# Side-chain chemistry of a minibinder against an L,D-TPase domain protein

The surface covered by this 94-residue helical minibinder was made largely of loops and strands, with exposed tyrosine, proline and leucine side chains among polar and charged groups. It belongs to an L,D-TPase catalytic domain-containing protein from Verrucomicrobiota.

Target sequence: MFDIRYRFLGAVLLAGWLGACAPQGDSPHSRISVYSTAYLTDDNQVVYAVNSGARPKPTPKPSQEWTWTGDGVLGAPSVTIDLGSQTATFFKGNQPVGKSPVSTGREGFGTPTGSFKITQKNKNHVSNLYGDFVDGEGNVVKANVALGRDKCPAGARFRGAPMPYFMRIHGAVGMHAGYLPGYPASHGCIRMPRGAAQRFFENAPVGTTVRVVH

Starting binder: MLSEKEKAEKLKELFSDLDEIIYAIYELIEKPKSKEEYEKLLKELLEKIEEVYKKYPKDIAEVAIRIIIRNLKLEQTKKSEKLAEIVKKKFGVK

Folding the sequences together gives this model.
Amino acid sequence: MFDIRYRFLGAVLLAGWLGACAPQGDSPHSRISVYSTAYLTDDNQVVYAVNSGARPKPTPKPSQEWTWTGDGVLGAPSVTIDLGSQTATFFKGNQPVGKSPVSTGREGFGTPTGSFKITQKNKNHVSNLYGDFVDGEGNVVKANVALGRDKCPAGARFRGAPMPYFMRIHGAVGMHAGYLPGYPASHGCIRMPRGAAQRFFENAPVGTTVRVVH
Amino acid sequence: MLSEKEKAEKLKELFSDLDEIIYAIYELIEKPKSKEEYEKLLKELLEKIEEVYKKYPKDIAEVAIRIIIRNLKLEQTKKSEKLAEIVKKKFGVK
């Protein structure tokens, strides 16, 4: 589980169980601290709440679909990840040919901004840093752990999170297929619908520029 | 009712369960070579979703179902749209 999710469940019904914490705001923001309570957004997406008292500005709603029109289009590939809109756009030359919702790192675990290049690709990547501790029967003993920070309990073992269509851009951060809770939820990785991740993977060789912007 | 700390811990568990479900969805979309294999994987997926639904308090479980439905729709295939409707009807989520 590269995207350590203990800070994020893509949707949690807030009215029923968040009544013990705080009322659901109209538009919970993508800014998320290391301490969080989940909310549903107005479009039934789950976000981690940040610490008490801070109410970030409303976030744009992510796209409800991905598109690809890049087959047969010429031009050097590049990708732009917009953290504010939680959208990835694939370009060939100056022409946008792919658009996808994403779920990136929450505030405090941010997906870094800047201009990067894809340095590594692995269709069947498995994280050796993020995942779960499981018992001998495969039951999760402790979810959303990071090796080097969380200690494995006696009798448990580490199970790394799968990251299909992984495209590394910076350190441990990359783009990959995974579920989208509808809001930024990861420890920095850029999660995409499988079909979009596959299209990006097939059309972005190592060396492709990836710009991450606000 | 759960405290904020207890909600955070349950959400970590739920996120791990959702990862397993999404990867089972990927298998169901990509792997089957026959109708029989598809139906076997579909049954296993629905059983896993039901296990997750029963594991959590009702409000959290309903949110998990909505995330599953959203991500089935994001597959953008006829199979995944049909499965999204099956899940929506089975668990009574709007």
């Amino acid at each position: 589980m590269f995207d350590i999710r203990y800070r994020f469940l893509g949707a949690v019904l807030l009215a029923g169980w968040l009544g013990a914490c705080a009322p659901q705001g109209d538009s919970p923001h993508s800014r998320i601290s290391v301490y969080s309570t989940a909310y549903l957004t107005d479009d039934n997406q789950v976000v981690y709440a940040v610490n008490s008292g801070a109410r970030p500005k409303p976030t744009p709603k992510p796209s409800q679909e991905w598109t690809w029109t890049g087959d047969g289009v010429l031009g050097a590939p590049s990708v732009t990840i917009d953290l504010g809109s939680q959208t990835a756009t694939f370009f060939k030359g100056n022409q946008p040919v792919g658009k996808s919702p994403v779920s990136t790192g929450r505030e405090g675990f941010g997906t870094p901004t800047g201009s990067f290049k894809i340095t590594q690709k692995n269709k069947n990547h498995v994280s050796n840093l993020y995942g779960d501790f499981v018992d001998g029967e495969g039951n999760v003993v402790k979810a959303n752990v990071a090796l080097g920070r969380d200690k494995c309990p006696a009798g448990a073992r580490f199970r790394g999170a799968p990251m299909p269509y992984f495209m590394r851009i910076h350190g441990a951060v990359g783009m990959h297929a995974g579920y989208l809770p509808g809001y930024p939820a990861s420890h920095g990785c850029i999660r995409m619908p499988r079909g979009a991740a596959q299209r990006f993977f097939e059309n972005a060789p190592v060396g492709t520029t990836v710009r991450v912007v606000h | 009712m759960l405290s904020e700390k207890e909600k955070a811990e349950k959400l970590k568990e739920l996120f791990s369960d959702l990862d397993e479900i999404i990867y089972a969805i990927y298998e169901l979309i990509e792997k089957p070579k026959s109708k029989e294999e598809y139906e076997k994987l579909l049954k296993e997926l629905l059983e896993k979703i039901e296990e997750v639904y029963k594991k959590y308090p009702k409000d959290i479980a309903e949110v998990a179902i909505r995330i599953i439905i959203r991500n089935l729709k994001l597959e953008q295939t006829k199979k995944s749209e049909k499965l999204a409707e099956i899940v929506k009807k089975k668990f009574g989520v709007k």

All structures and binding effects described here were predicted, and none was measured.

At the start, the binder met the target through helices 1 and 3. Binder residues F15, L18, D19, I22, I67 and N71 gathered around target Y179, while binder Y26, E30 and E75 reached target R194. Each trial mutated the parent sequence, meaning the best binder up to that point, and was compared with it.

## Helices 1 and 3 around the target's Y179 loop

Trial 1 changed L to K at position 11 and R to K at position 70. Against the parent sequence, the computed effect on binding was flat. On helix 1, L11 had rested against target A38, whereas K11 hydrogen-bonded to the backbone of target S33. On helix 3, R70 had hydrogen-bonded to target Q64, whereas K70 only grazed target N44, Q64 and G182. The binder shifted, and the gains and losses may have cancelled. Neither mutation was kept.

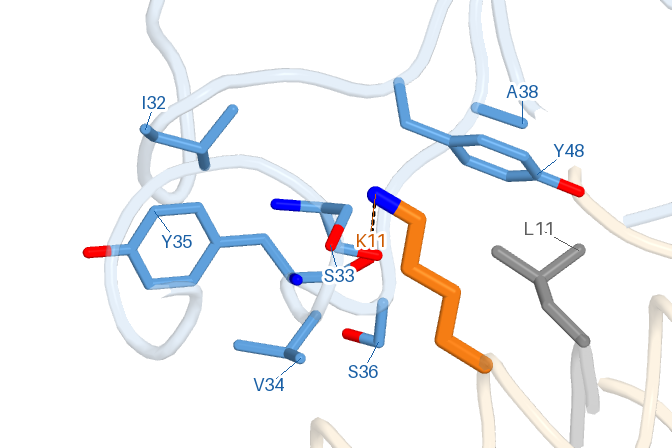
L to K at position 11, with the old side chain in gray, the new one in orange, and target residues including S33 and A38 in blue. Only one of the repeated predictions is pictured each time, with dashes for its possible hydrogen bonds; the text counts only contacts that most of the models share.

Trial 2 paired K to W at position 12 with D to I at position 59. After these mutations, the binder was predicted to bind far more loosely. K12 on helix 1 had only brushed target A143 and N144, and D59 on helix 3 had no stable partner. The variant could not be placed reliably on the target and was dropped. Both mutations replaced a charge with hydrophobic bulk, but the sparse original contacts did not explain so large a loss.

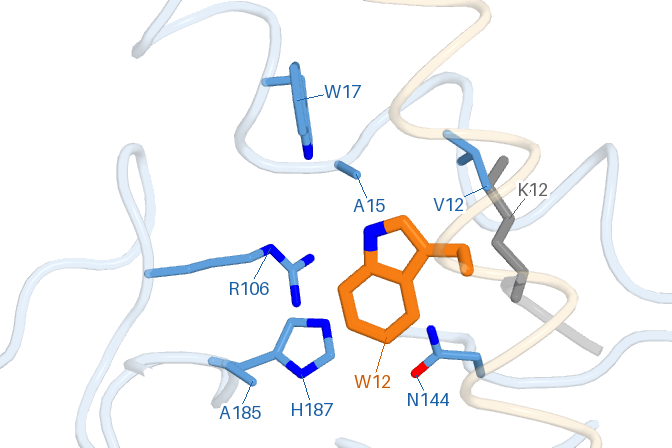
K to W at position 12, shown with target R106, N144, A185 and H187.

Trial 3 introduced I to S at position 67 and Q to I at position 76. The variant's modelled engagement with the target faded sharply. I67 on helix 3 had leaned on target Y179, and Q76, in the following loop, had contacted target E65 and W66 and hydrogen-bonded to the W66 backbone. No dependable bound arrangement emerged, so the parent sequence stayed. Serine may have been too small and polar to cover the tyrosine, though the loop mutation could also have been responsible.

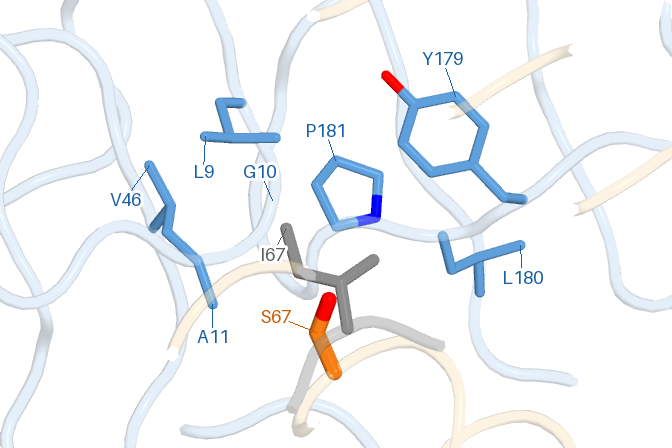
I to S at position 67, overlaid on the parent's pose beside target Y179, L180 and P181.

Trial 4 made two helix 1 mutations, K to Y at position 7 and Y to K at position 26. The computed outcome was strongly negative for binding. K7 had hardly reached target T37, but Y26 had lain against target P164, A177 and R194 and hydrogen-bonded to the G178 backbone. The variant had no trustworthy placement and was set aside. A plausible cause was trading a ring for a positive charge beside a target arginine, although this was not tested alone.

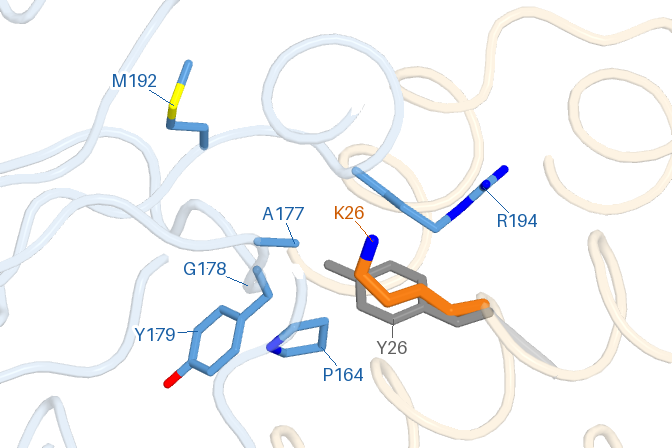
Y to K at position 26, overlaid on the parent's pose with target P164, A177, G178 and R194.

Trial 5 changed only R to M at position 70, after which the binder was expected to hold more loosely. The arginine's hydrogen bond to target Q64 gave way to methionine packing against target P181. The binder also moved, separating its V63 from target L40. Methionine is long but cannot donate a side-chain hydrogen bond, and its new packing apparently did not make up the difference. R70 stayed.

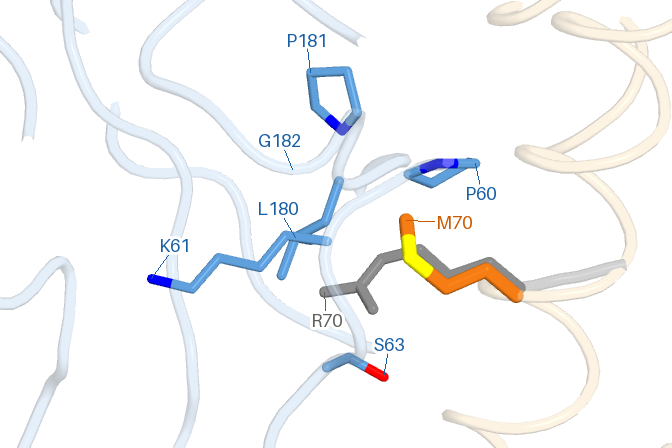
R to M at position 70 near target S63, L180 and P181, with the parent binder overlaid on the variant's pose.

## Helix 1 along target N144, P162 and P164

Trial 6 combined K to E at position 12 with L to K at position 42. Predicted engagement with the target strengthened. Where K12 had made only glancing contact, E12 formed a salt bridge with target R106 and hydrogen-bonded to target N144 through both side chain and backbone. In the adjusted pose, binder Y23 reached target Y6 and binder R70 hydrogen-bonded to the backbone of target S63.

Position 42, on helix 2, had no lasting target contact before or after. That made the charge reversal near R106 the likelier explanation, without isolating it. Both mutations entered the parent sequence.

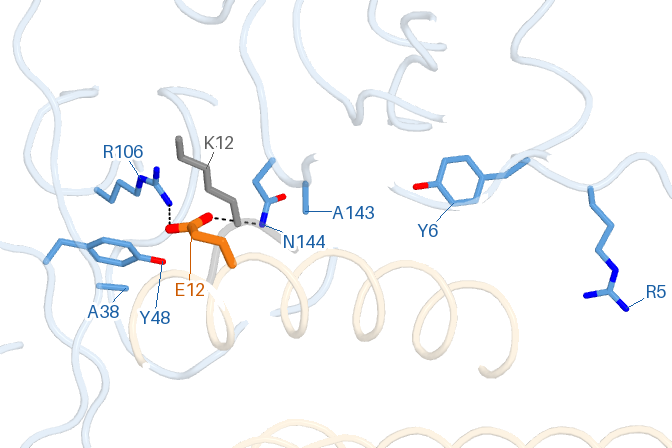
K to E at position 12, shown with target R106, A143 and N144.

Trial 7 changed Y to V at position 23 and N to G at position 71. Relative to the new parent sequence, the computed result was negative for binding. Y23 had contacted target Y6, P162 and P164 and hydrogen-bonded to the P162 backbone, while valine kept only the packing against P162. On helix 3, glycine lost N71's contacts with target Y179 and L180, including a hydrogen bond to the L180 backbone.

The binder shifted and picked up a hydrogen bond from its E30 to target Y165, but its E12 lost the salt bridge to target R106. Either smaller residue could have undermined the fit, and glycine also tends to destabilize helices. Neither was retained.

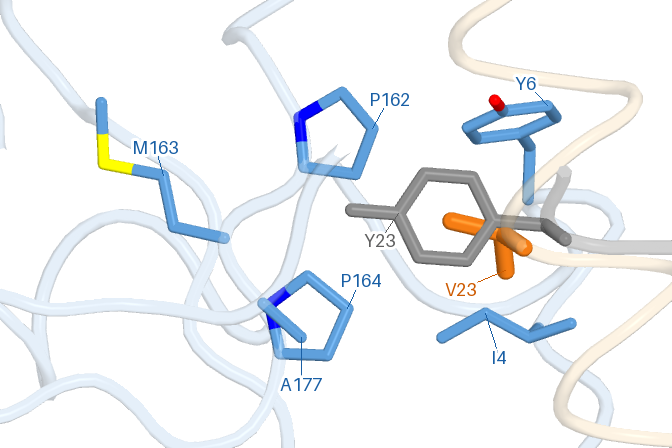
Y to V at position 23, shown with target Y6, P162 and P164.

Trial 8 made a single mutation, Y to F at position 23, and the binder was then predicted to bind tighter. Phenylalanine gave up the hydrogen bond and the contact with target Y6 but stayed against target P162 and P164. A change in pose also brought binder V63 onto target V46. Aromatic rings pack well against prolines, so the ring was probably the useful part of the tyrosine, with the hydroxyl dispensable. F23 was carried forward.

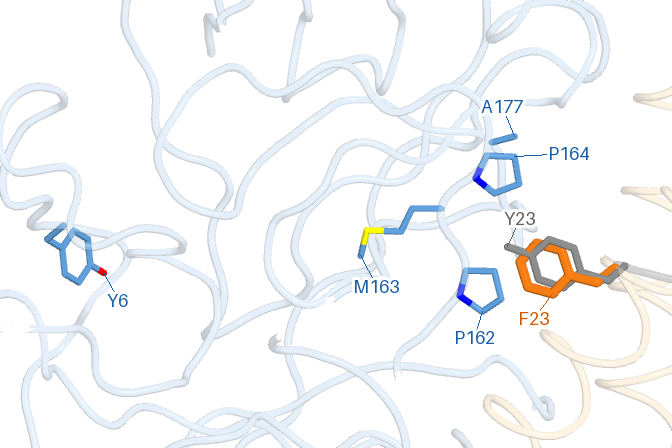
Y to F at position 23, shown with target P162, M163 and P164.

Trial 9 brought together S to E at position 16 and D to K at position 19. The variant's modelled engagement fell steeply. S16 had hydrogen-bonded to target D132, whereas E16 lay against target N144. K19 still touched target Y179, as D19 had. Binder V63 regained target L40, but binder I67 came off target Y179 and binder L74 off target Q64. An acid may have been unwelcome near D132, and the losses on helix 3 suggested a wider disturbance. The pair was discarded.

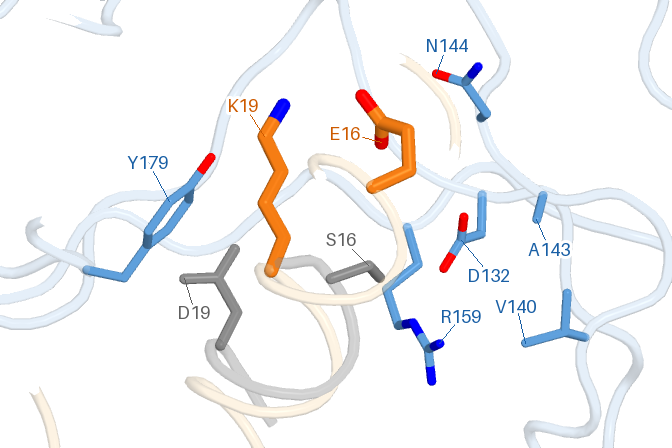
S to E at position 16 and D to K at position 19, shown with target D132, N144, R159 and Y179.

Trial 10 exchanged two rings, F to H at position 15 and Y to W at position 26. The computed comparison with the parent sequence was positive for binding. F15 had rested on target Y48, while H15 hydrogen-bonded to target Y48 and Y179 and packed against N144, Y179 and Y183. W26 lost the hydrogen bond to target G178 but packed there instead, kept target P164, A177 and R194, and added F8.

Binder D19 and F23 also reached target R5, with D19 forming a salt bridge, while binder Q76 left target E65. Histidine's polar ring plausibly suited the tyrosine hydroxyls, and tryptophan offered a broader packing face. Their contributions could not be separated, and both were kept.

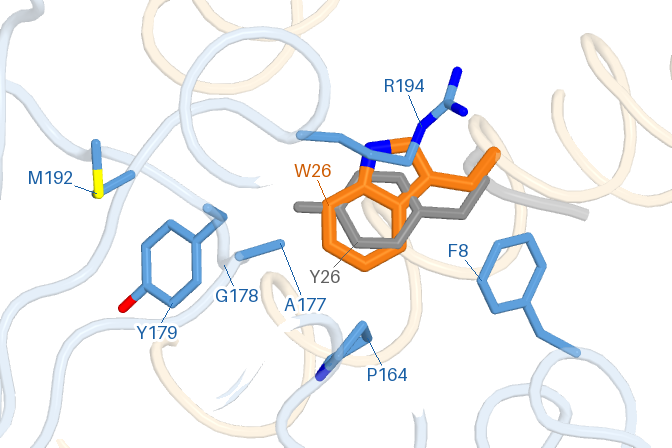
Y to W at position 26, shown with target F8, P164, A177 and R194.

## Contacts around the target's arginines

Trial 11 changed D to S at position 19 and E to M at position 75. Afterward, the binder was expected to bind much more weakly. S19 remained against target Y179 but lost the salt bridge to target R5. On helix 3, E75 had paired with target R194, whereas M75 found no consistent partner. The binder shifted, and its F23 lost target R5 and F8.

Removing acids that faced arginines probably outweighed any relief from binder E20 moving away from the like-charged target D3. The parent sequence was unchanged.

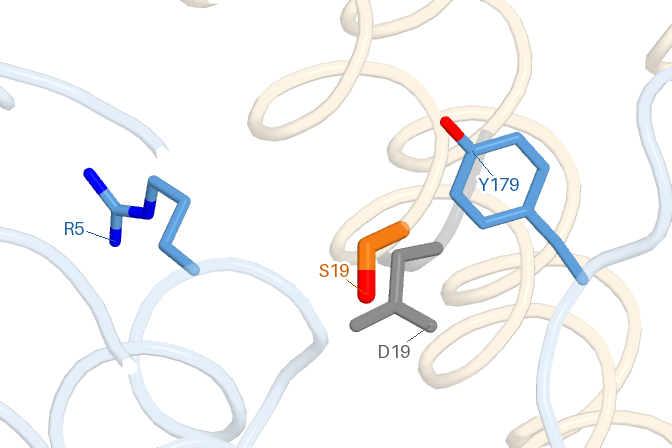
D to S at position 19, shown with target R5 and Y179.

Trial 12 tested F to S at position 23 alone, and predicted engagement weakened. F23 had nestled among target R5, F8, P162 and P164, but serine held on to none of them. As the pose changed, binder L11, A24 and W26 lost target V46, I4 and F8 respectively, although binder Q76 recovered target E65. Together with the tyrosine and valine variants, this suggested that the site favored a large, nonpolar ring. F23 remained.

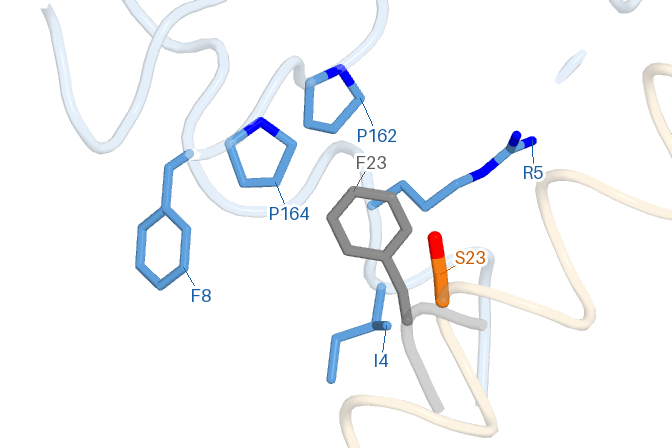
F to S at position 23, shown with target R5, F8, P162 and P164.

Trial 13 paired E to Q at position 12 with S to K at position 16. The computed effect on binding was negative. Glutamine, similar in size to glutamate but neutral, lost the salt bridge to target R106 and only skimmed target N144. K16 touched target A143 in place of serine's hydrogen bond to target D132. The binder moved, and its D19 lost target R5. The result fit a preference for an acid at position 12, though position 16 may have shared the cost. Neither mutation was adopted.

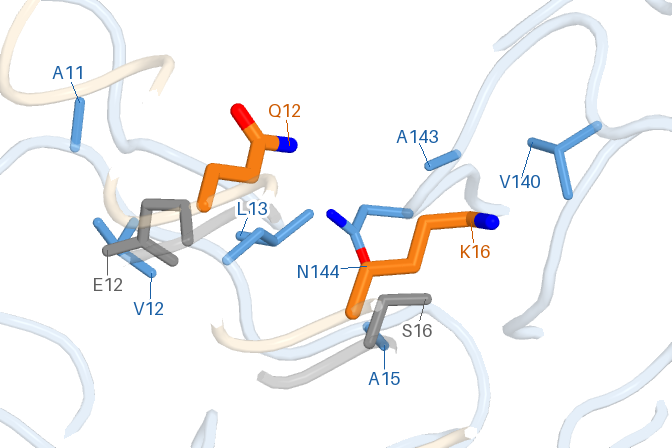
E to Q at position 12 and S to K at position 16, shown with target V140, A143 and N144.

## The target's Q64 and Y179 loops

Trial 14 introduced D to Y at position 19 and L to I at position 74. With these mutations, predicted binding became far looser. D19 had linked target R5 and Y179. L74 on helix 3 had fitted among target Q64, E65, L180 and P193, with its backbone hydrogen-bonded to target W66. The variant gave no reliable complex and was dropped. Tyrosine removed a charge and added bulk, while isoleucine branches closer to the backbone than leucine, and either could have spoiled the fit.

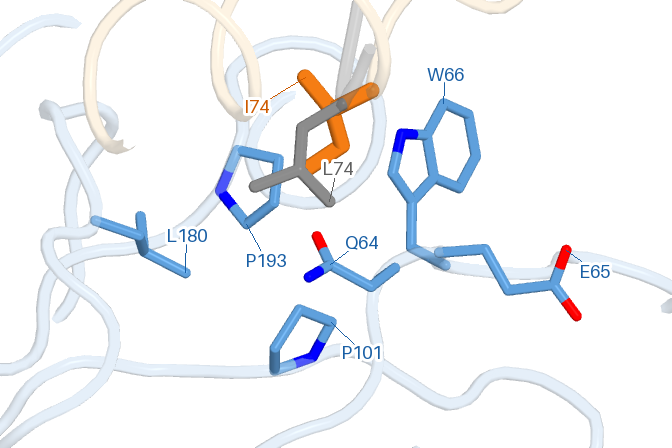
L to I at position 74, overlaid on the parent's pose with target Q64, W66, L180 and P193.

Trial 15 changed R to F at position 70, and the variant's modelled engagement declined. In this parent sequence, R70 had hydrogen-bonded to the backbones of target S63 and L180 and touched G182. F70 instead packed against target P62, Q64 and L180. The accompanying shift separated binder D19 from target R5 and binder L11 from target V46. As with methionine, hydrophobic contact seemed a poor substitute for a long hydrogen-bond donor, so arginine stayed.

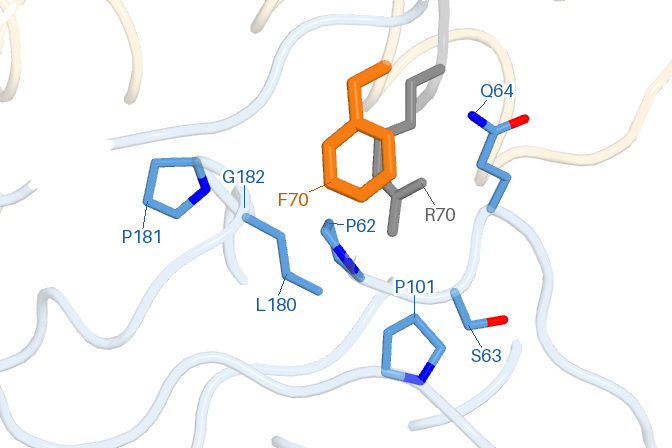
R to F at position 70, shown with target P62, S63, Q64 and L180.

Trial 16 combined H to Q at position 15 with L to H at position 74. Against the parent sequence, the computed outcome was heavily negative for binding. H15 had hydrogen-bonded to target Y48 and Y179, and L74 had covered target L180 and P193. The variant's placement was too uncertain to assign new contacts. Losing the ring at 15 or putting a polar group against the nonpolar patch at 74 could have been responsible. Neither mutation was kept.

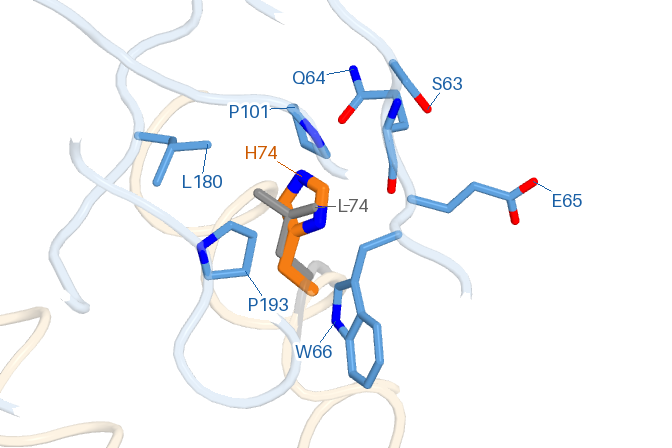
L to H at position 74, overlaid on the parent's pose with target Q64, E65, L180 and P193.

## The whole interface

The best design came from trial 10 and was predicted to bind far better than the start, with a confidently modelled interface. It carried K to E at position 12, F to H at position 15, Y to F at position 23, Y to W at position 26 and L to K at position 42.

Final binder: MLSEKEKAEKLEELHSDLDEIIFAIWELIEKPKSKEEYEKLKKELLEKIEEVYKKYPKDIAEVAIRIIIRNLKLEQTKKSEKLAEIVKKKFGVK

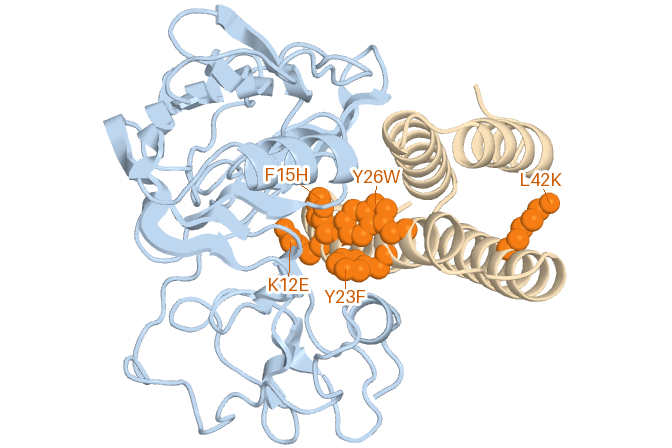
The final complex, with the target in pale blue, the binder in pale orange, and side chains that differ from the start as orange spheres.

The predictions favored rings along binder helix 1: H15 among the target's tyrosines, F23 against target P162 and P164, and W26 against target P164 and A177. On helix 3, they favored hydrophobic I67 and L74, with R70, N71 and the nearby loop residue Q76 hydrogen-bonding to the target backbone. The favored designs also matched acids to arginines, with binder E12 facing target R106, binder D19 facing target R5, and binder E30 and E75 facing target R194. A small, polar S16 on the binder suited target D132.

Single mutations gave the clearest guidance, favoring phenylalanine over tyrosine or serine at 23 and arginine over hydrophobic side chains at 70. Less directly, the paired mutations argued against removing the acids at 12, 19 and 75, placing lysine at 26 or a long charged side chain at 16, shrinking 67 or 71, or replacing the leucine at 74.